Designing a minibinder against TsaE

The target is the alphaproteobacterial tRNA threonylcarbamoyladenosine biosynthesis protein TsaE: MSRIIKTVHLTDENATMALGAWLAPLLHASDVILLKGDLGAGKTTWARGLICALLGDVEVPSPTYTLLQTYDAPNFEVWHFDLYRLKLENDVWELGIEEALEDGVCLIEWPERIDGLLNGTELTIMLNIDETGRTANVVGNADWEARLGDA

The starting binder has 92 residues: MTALERYKRQLRELAELVYEEAVDYFNRYGRDSTDNVGVLTDEEFRELFLRRMRERGIEPLESDLGLNFLEVAITGAYQKMLRYVNRARRAQ

Here is the predicted structure of the unmutated complex.
């Protein structure tokens, strides 16, 4: 069952990137990370923090219009999806998500667009804007909690 | 079969062919290099896709769903080419 593993107050953009960077060394191939939150909540900023921790200073453009960008990290490929513009759930197969789920690490913005493909083993980064800045809830199952509890 | 379903089938087939053409270009001109020689850019791949689409007589389906799937097909095939390039260079 999924539970909140960690709650972090994010004072600025650097804090959001740092949370992404924190997860990077803990990732394994086949991991799926769901990025949830309204427009402007910091989903792409979080993804940039993670990708830059794996690859160094690379440009990480928002994939809102392209739907997908892939990055060649040392131990796996990172697949950064932004599904905001996806009209039909099943069209995601044309982006190669089956290969991504088998061998890559997926960072999925707007995962609600493919709810039918999700099986509940994913880690969710839930970004909310509040009066004092942003709050991130890291939500996952017992296996994720065990993996993240030693970090 | 609906017009949208036929269109999607045509674009899936085209995507595979354009992917193969782009990979062949890389294998001929770019495989022994670490720069971008022989690797189509996003814009170049898109233009090739649209050119082959016209040559095969596939007319764009103007609906929101048709336009969205065209973008999905182009993006999927382009990113597949980039992954091939990256994997080929890792193996060297």
């Amino acid at each position: 069952m999924s539970r909140i593993i960690k709650t972090v107050h994010l004072t600025d953009e650097n804090a959001t990137m740092a949370l992404g960077a924190w997860l990077a060394p803990l990732l394994h191939a086949s991991d799926v990370i769901l990025l949830k939150g309204d427009l402007g909540a910091g989903k792409t900023t979080w993804a940039r923090g993670l990708i830059c921790a794996l690859l160094g200073d690379v440009e990480v453009p928002s994939p809102t219009y392209t739907l997908l960008q892939t990055y060649d990290a040392p131990n796996f490929e990172v697949w950064h999806f932004d599904l905001y513009r996806l009209k039909l759930e099943n069209d995601v197969w044309e982006l190669g998500i089956e290969e991504a789920l088998e061998d890559g690490v997926c960072l999925i913005e707007w995962p609600e667009r493919i709810d039918g493909l999700l099986n509940g083993t994913e880690l969710t980064i839930m970004l909310n804007i509040d009066e004092t800045g942003r709050t991130a809830n890291v939500v996952g199952n017992a296996d994720w909690e065990a993996r993240l509890g030693d970090a | 079969m609906t017009a949208l379903e036929r269109y999607k089938r045509q674009l899936r087939e085209l995507a595979e062919l354009v992917y193969e053409e782009a990979v062949d270009y890389f294998n001929r001109y770019g495989r022994d290099s670490t720069d971008n020689v022989g690797v189509l850019t996003d814009e170049e791949f898109r233009e090739l896709f649209l050119r082959r689409m016209r040559e095969r007589g596939i007319e764009p389906l103007e609906s929101d769903l048709g336009l969205n799937f065209l973008e999905v097909a182009i993006t999927g095939a382009y990113q597949k080419m980039l992954r091939y390039v990256n994997r080929a260079r890792r193996a060297q």

The site on the target spans a loop and strand from Tyr65 to Asp72, strand residues Glu77 and Trp79, a loop from Arg85 to Leu88, and helical residues Asp91, Glu94, Leu95 and Glu99. The binder faces it with helices 1 and 3. All structures and outcomes here are computed, not measured. Each trial makes swaps in the best binder so far, called the parent, and is compared with it.

1. Problem: What does N68E do in helix 3? Solution: It is predicted to weaken binding. The binder's Asn68 hydrogen-bonds to the backbone of target Arg85 and Lys87. Glutamate rests against target Leu86 and Lys87 but loses those bonds and sits near target Asp91, where like charges probably repel.

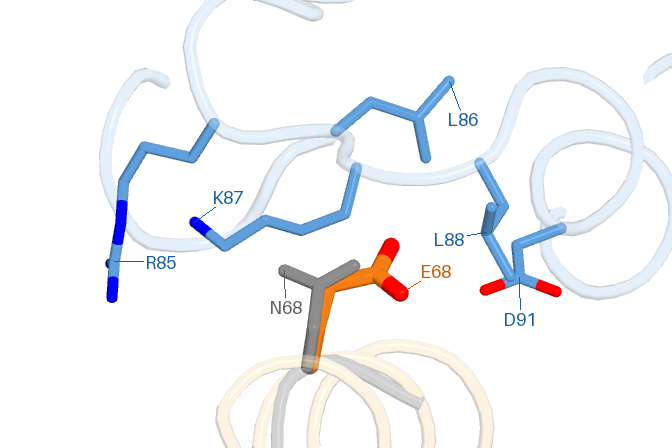
N68E beside target Arg85, Lys87 and Asp91, with the old side chain gray, the new one orange and target residues blue. In every panel, a dashed line is a polar contact in that particular model; the text counts only contacts that most of the models share.

2. Problem: How do K8V and R12M fare together in helix 1? Solution: They bring a large predicted loss. The parent's Lys8 and Arg12 form salt bridges with target Asp91 and Glu94, respectively, which neither uncharged replacement can do. The variant has no reliable pose, and this trial cannot separate the swaps.

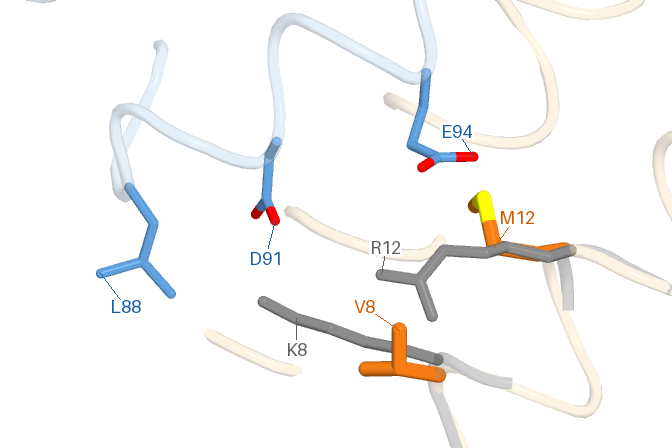
K8V and R12M laid onto the parent's pose, near target Leu88, Asp91 and Glu94.

3. Problem: What follows from N86R, late in helix 3? Solution: It is predicted to be tolerated, with little change. Like the binder's asparagine, arginine lies against target Asp72, and it adds hydrogen bonds to target Thr70, including its backbone. These bring no evident benefit, and the parent stays.

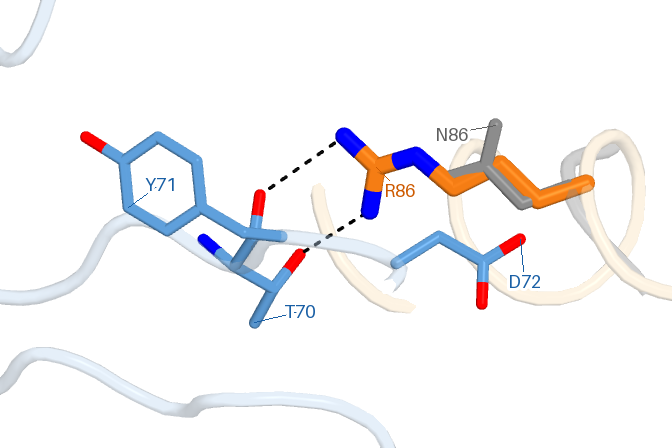
N86R with target Thr70, Tyr71 and Asp72.

4. Problem: What is the effect of K8Y? Solution: It is predicted to destabilize the complex severely, and no dependable placement emerges. Tyrosine lacks the charge that pairs the binder's Lys8 with target Asp91. This lone swap suggests that the salt bridge matters.

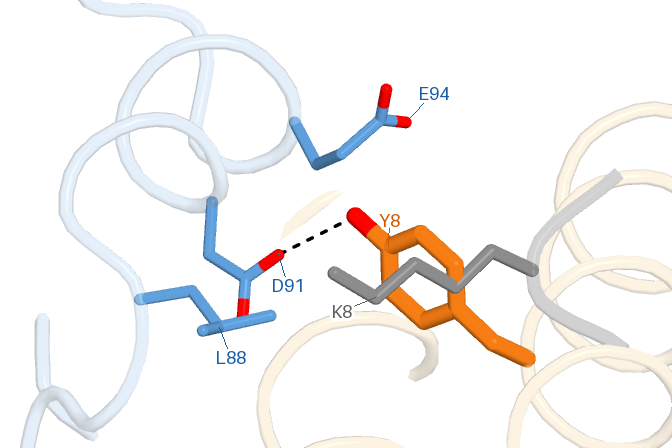
K8Y with target Leu88, Asp91 and Glu94.

5. Problem: How does N86Q compare with the parent? Solution: Predicted binding is essentially unchanged, so the swap is not kept. The longer amide touches target Asp72 just as asparagine does, suggesting that this binder position accepts polar side chains of different lengths.

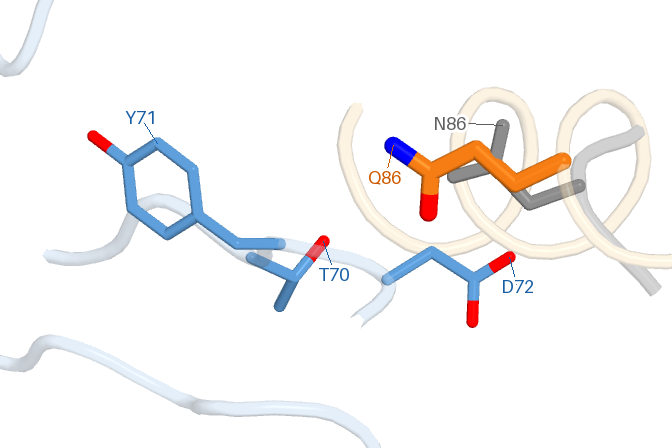
N86Q with target Thr70, Tyr71 and Asp72.

6. Problem: What happens with V72E, midway along helix 3? Solution: It is expected to hurt badly. The binder's Val72 nestles against target Asp91, Glu94 and Leu95. The variant's pose is uncertain, but a negative charge between two acids and a leucine is a plausible cause.

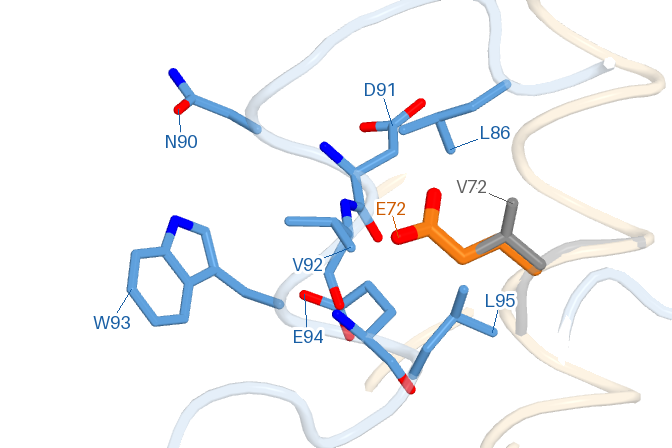
V72E laid onto the parent's pose, near target Asp91, Glu94 and Leu95.

7. Problem: What do Q79E and R87G do together? Solution: The pair is predicted to be highly damaging, leaving no trustworthy pose. The parent's Gln79 touches target Leu68 and Gln69 and hydrogen-bonds to Thr70, while its Arg87 bridges target Glu77 and Glu99. Glutamate lacks the amide's hydrogen-bond donor, and glycine removes the charge and may loosen the helix. Either could be responsible.

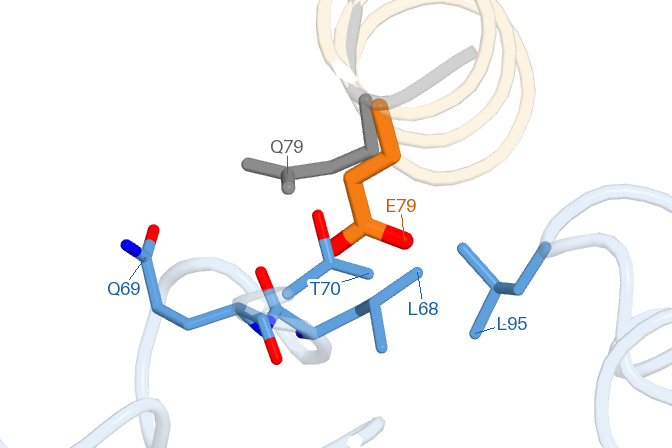
Q79E laid onto the parent's pose, near target Leu68, Gln69 and Thr70.

8. Problem: How does the binder respond to R83Q with R87H? Solution: Binding is predicted to weaken sharply. Both binder arginines pair with target Glu99; Arg87 also pairs with target Glu77, and Arg83 lies against target Thr70, Glu77 and Trp79. With no reliable pose, the likely explanation is lost positive charge at this acidic patch, though neither swap is isolated.

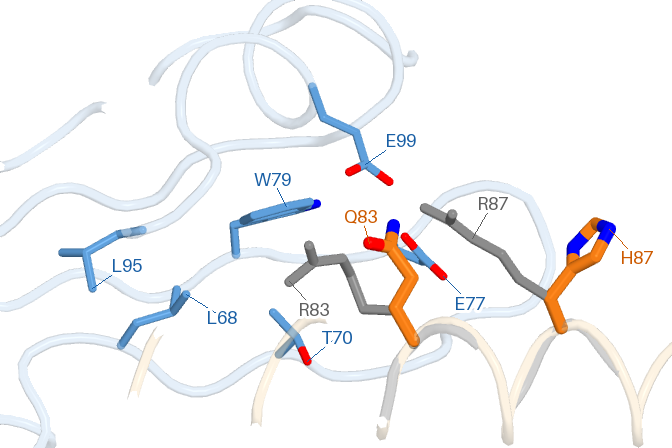
R83Q and R87H laid onto the parent's pose, near target Glu77, Trp79 and Glu99.

9. Problem: Where does N68D lead? Solution: It gives a predicted loss, with no firm pose. Aspartate resembles the binder's Asn68 in shape but cannot donate hydrogen bonds to the target backbone. As with glutamate, negative charge near target Asp91 may be the trouble.

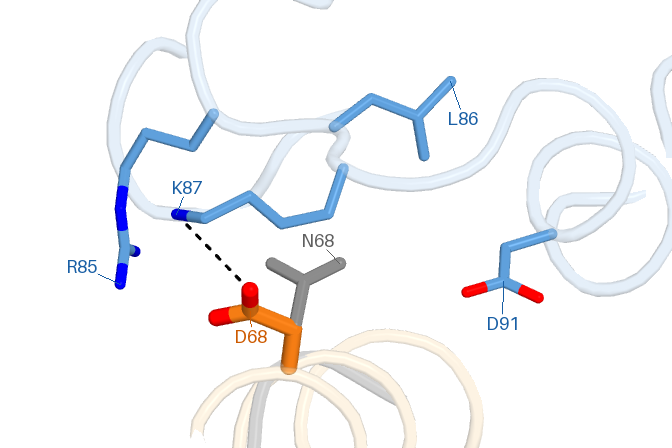
N68D with target Arg85, Leu86, Lys87 and Asp91.

10. Problem: What does L65E change in helix 3? Solution: It is predicted to be advantageous, and the variant becomes the parent. The binder's leucine touches target Lys87 and Leu88, whereas glutamate touches only Leu88. No salt bridge appears, so the contacts do not explain the gain.

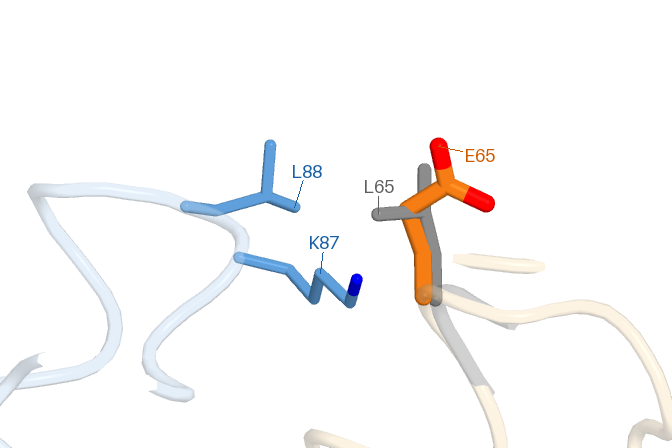
L65E with target Lys87 and Leu88.

11. Problem: What comes of combining R12A and N86R? Solution: The result is a predicted gain, and both swaps carry forward. In the binder, Ala12 gives up the salt bridge to target Glu94 and only grazes it. Binder Arg86 again hydrogen-bonds to target Thr70, and binder Arg83 gains a salt bridge with target Glu77. N86R was neutral in an earlier parent and R12A is untested alone, so the credit stays with the pair.

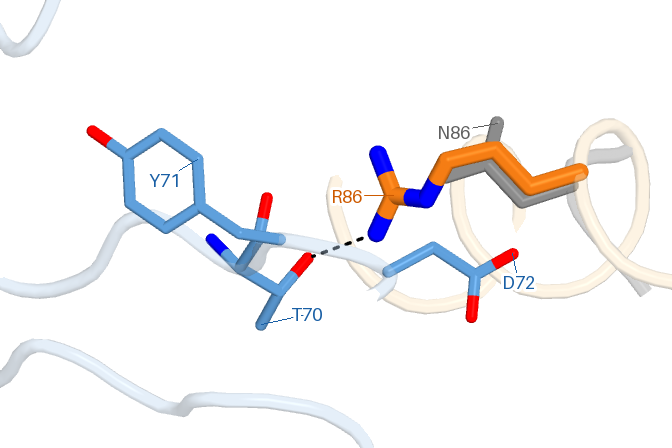
N86R with target Thr70, Tyr71 and Asp72.

12. Problem: How do F69Y and R90H perform in helix 3? Solution: Together they are predicted to weaken binding greatly. The binder's Tyr69 keeps phenylalanine's contacts with target Asp91 and Glu94 and adds a hydrogen bond to Glu94. Binder His90, however, scarcely reaches target Asp72, arginine's salt-bridge partner. That lost pairing may be the cause, but the tyrosine cannot be ruled out.

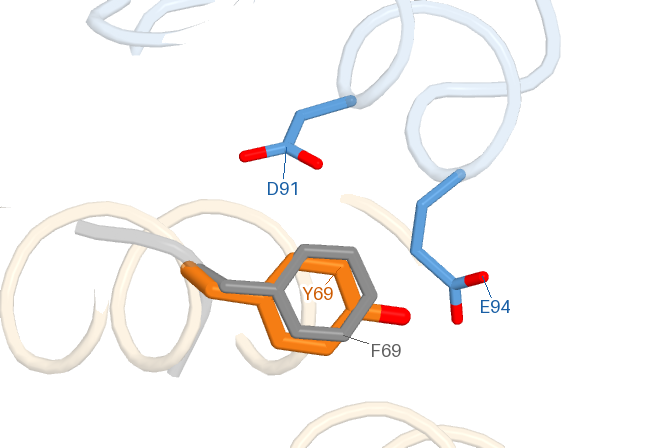
F69Y with target Asp91 and Glu94.

13. Problem: What results from L4Q plus K8V in helix 1? Solution: A large loss is predicted, with no dependable pose. The parent's Leu4 only brushes target Leu88, whereas its Lys8 pairs with target Asp91. Every variant lacking that lysine has done much worse, making it the likelier cause.

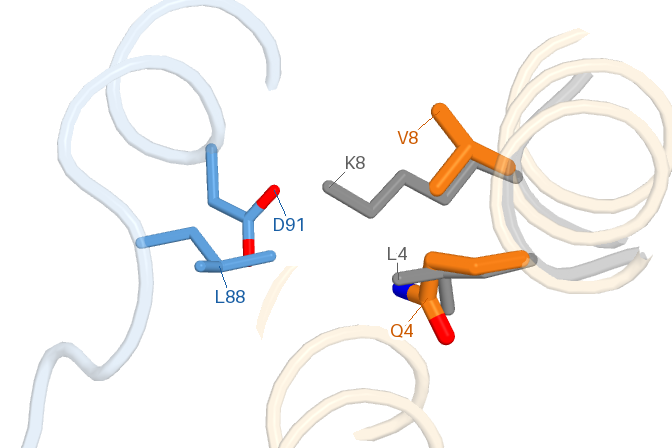
K8V and L4Q with target Leu88 and Asp91.

14. Problem: What does N68I do beside the target's loop? Solution: It is predicted to stabilize the complex and joins the parent. Isoleucine replaces asparagine's backbone hydrogen bonds with packing against target Arg85 and Lys87, while binder Val72 loses touch with target Asp91. Those bonds therefore seem dispensable, and a modest nonpolar side chain may suit the long carbon stems of these basic residues.

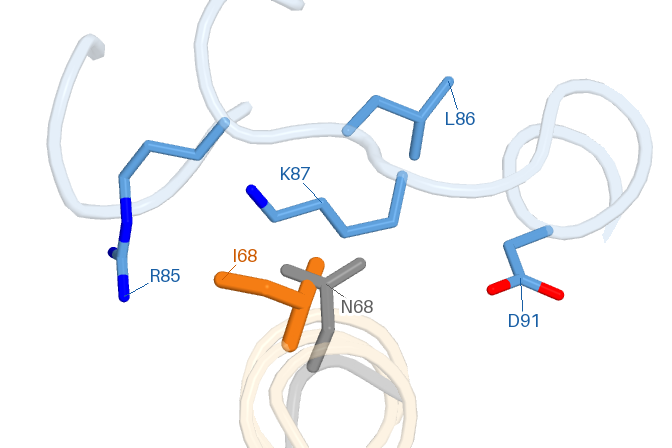
N68I with target Arg85, Leu86, Lys87 and Asp91.

15. Problem: How does R83Y affect the complex? Solution: It is expected to hurt greatly. Tyrosine sits against target Glu77, Trp79 and Glu99 and hydrogen-bonds to target Asp103, but forfeits arginine's salt bridges to both glutamates. Binder Arg87 also loses its bridge to target Glu99, and binder Glu65 ends up near the like-charged target Asp91. The new contacts apparently cannot replace the charge pairing.

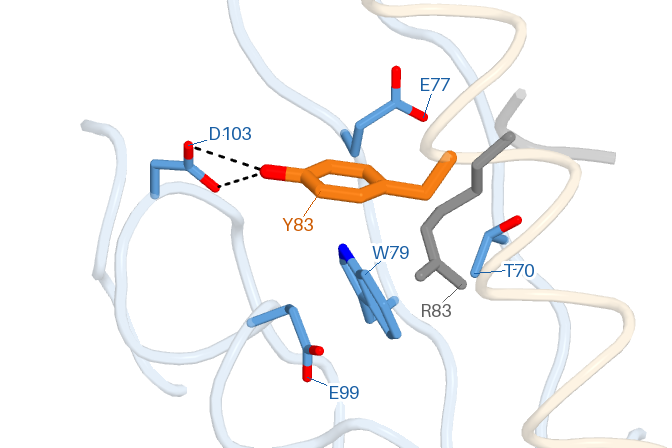
R83Y with target Glu77, Trp79, Glu99 and Asp103.

16. Problem: What is the outcome of I68F? Solution: It is predicted to be very damaging. The ring keeps isoleucine's contacts with target Arg85 and Lys87 and also reaches target Leu67 and Leu86. Yet binder Val72 loses its packing against target Leu67, and binder Thr75 its packing against target Thr66 and Leu68. The extra bulk may prop helix 3 away from the target.

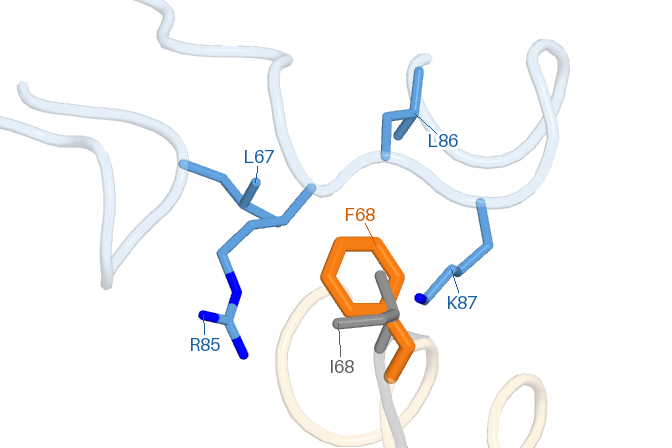
I68F with target Leu67, Arg85, Leu86 and Lys87.

The best design comes from trial 14 and carries R12A, L65E, N68I and N86R. It has a confidently modelled interface and a large predicted gain over the start.

Its sequence is: MTALERYKRQLAELAELVYEEAVDYFNRYGRDSTDNVGVLTDEEFRELFLRRMRERGIEPLESDEGLIFLEVAITGAYQKMLRYVRRARRAQ

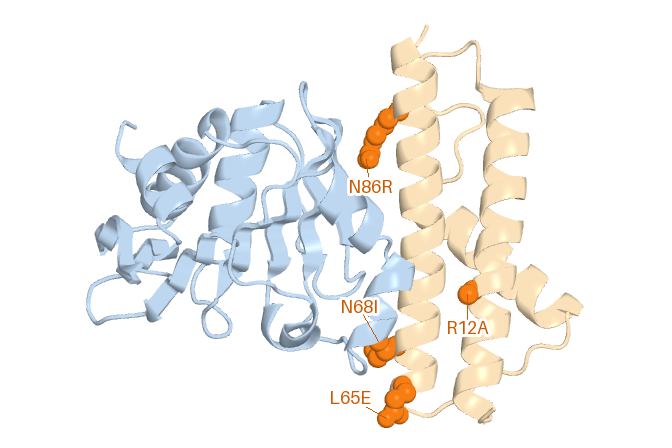
The final complex, with the target pale blue, the binder pale orange and the changed side chains as orange spheres.

The predictions favor a binder that meets this target's acids with positive charge: Lys8 at target Asp91, and Arg83 at target Glu77 and Glu99. Binder Arg87 shares those glutamates, Arg90 pairs with target Asp72, and Gln79 hydrogen-bonds to target Thr70. These look worth keeping, although each was changed only alongside another swap. The bridge from binder Arg12 to target Glu94 appears expendable.

In the middle of helix 3, the predictions favor compact nonpolar side chains: Ile68 against target Arg85 and Lys87, and Val72 against target Leu67, Glu94 and Leu95. Nearby, binder Phe69 covers target Asp91 and Glu94, and binder Thr75 hydrogen-bonds to the backbone of target Thr66, though neither is tested alone. Glutamate is preferred over leucine at binder position 65, and position 86 accepts asparagine, glutamine or arginine. The computed results argue against acids at binder positions 68 and 72, a bulky ring at 68, and uncharged replacements at 8 or 83.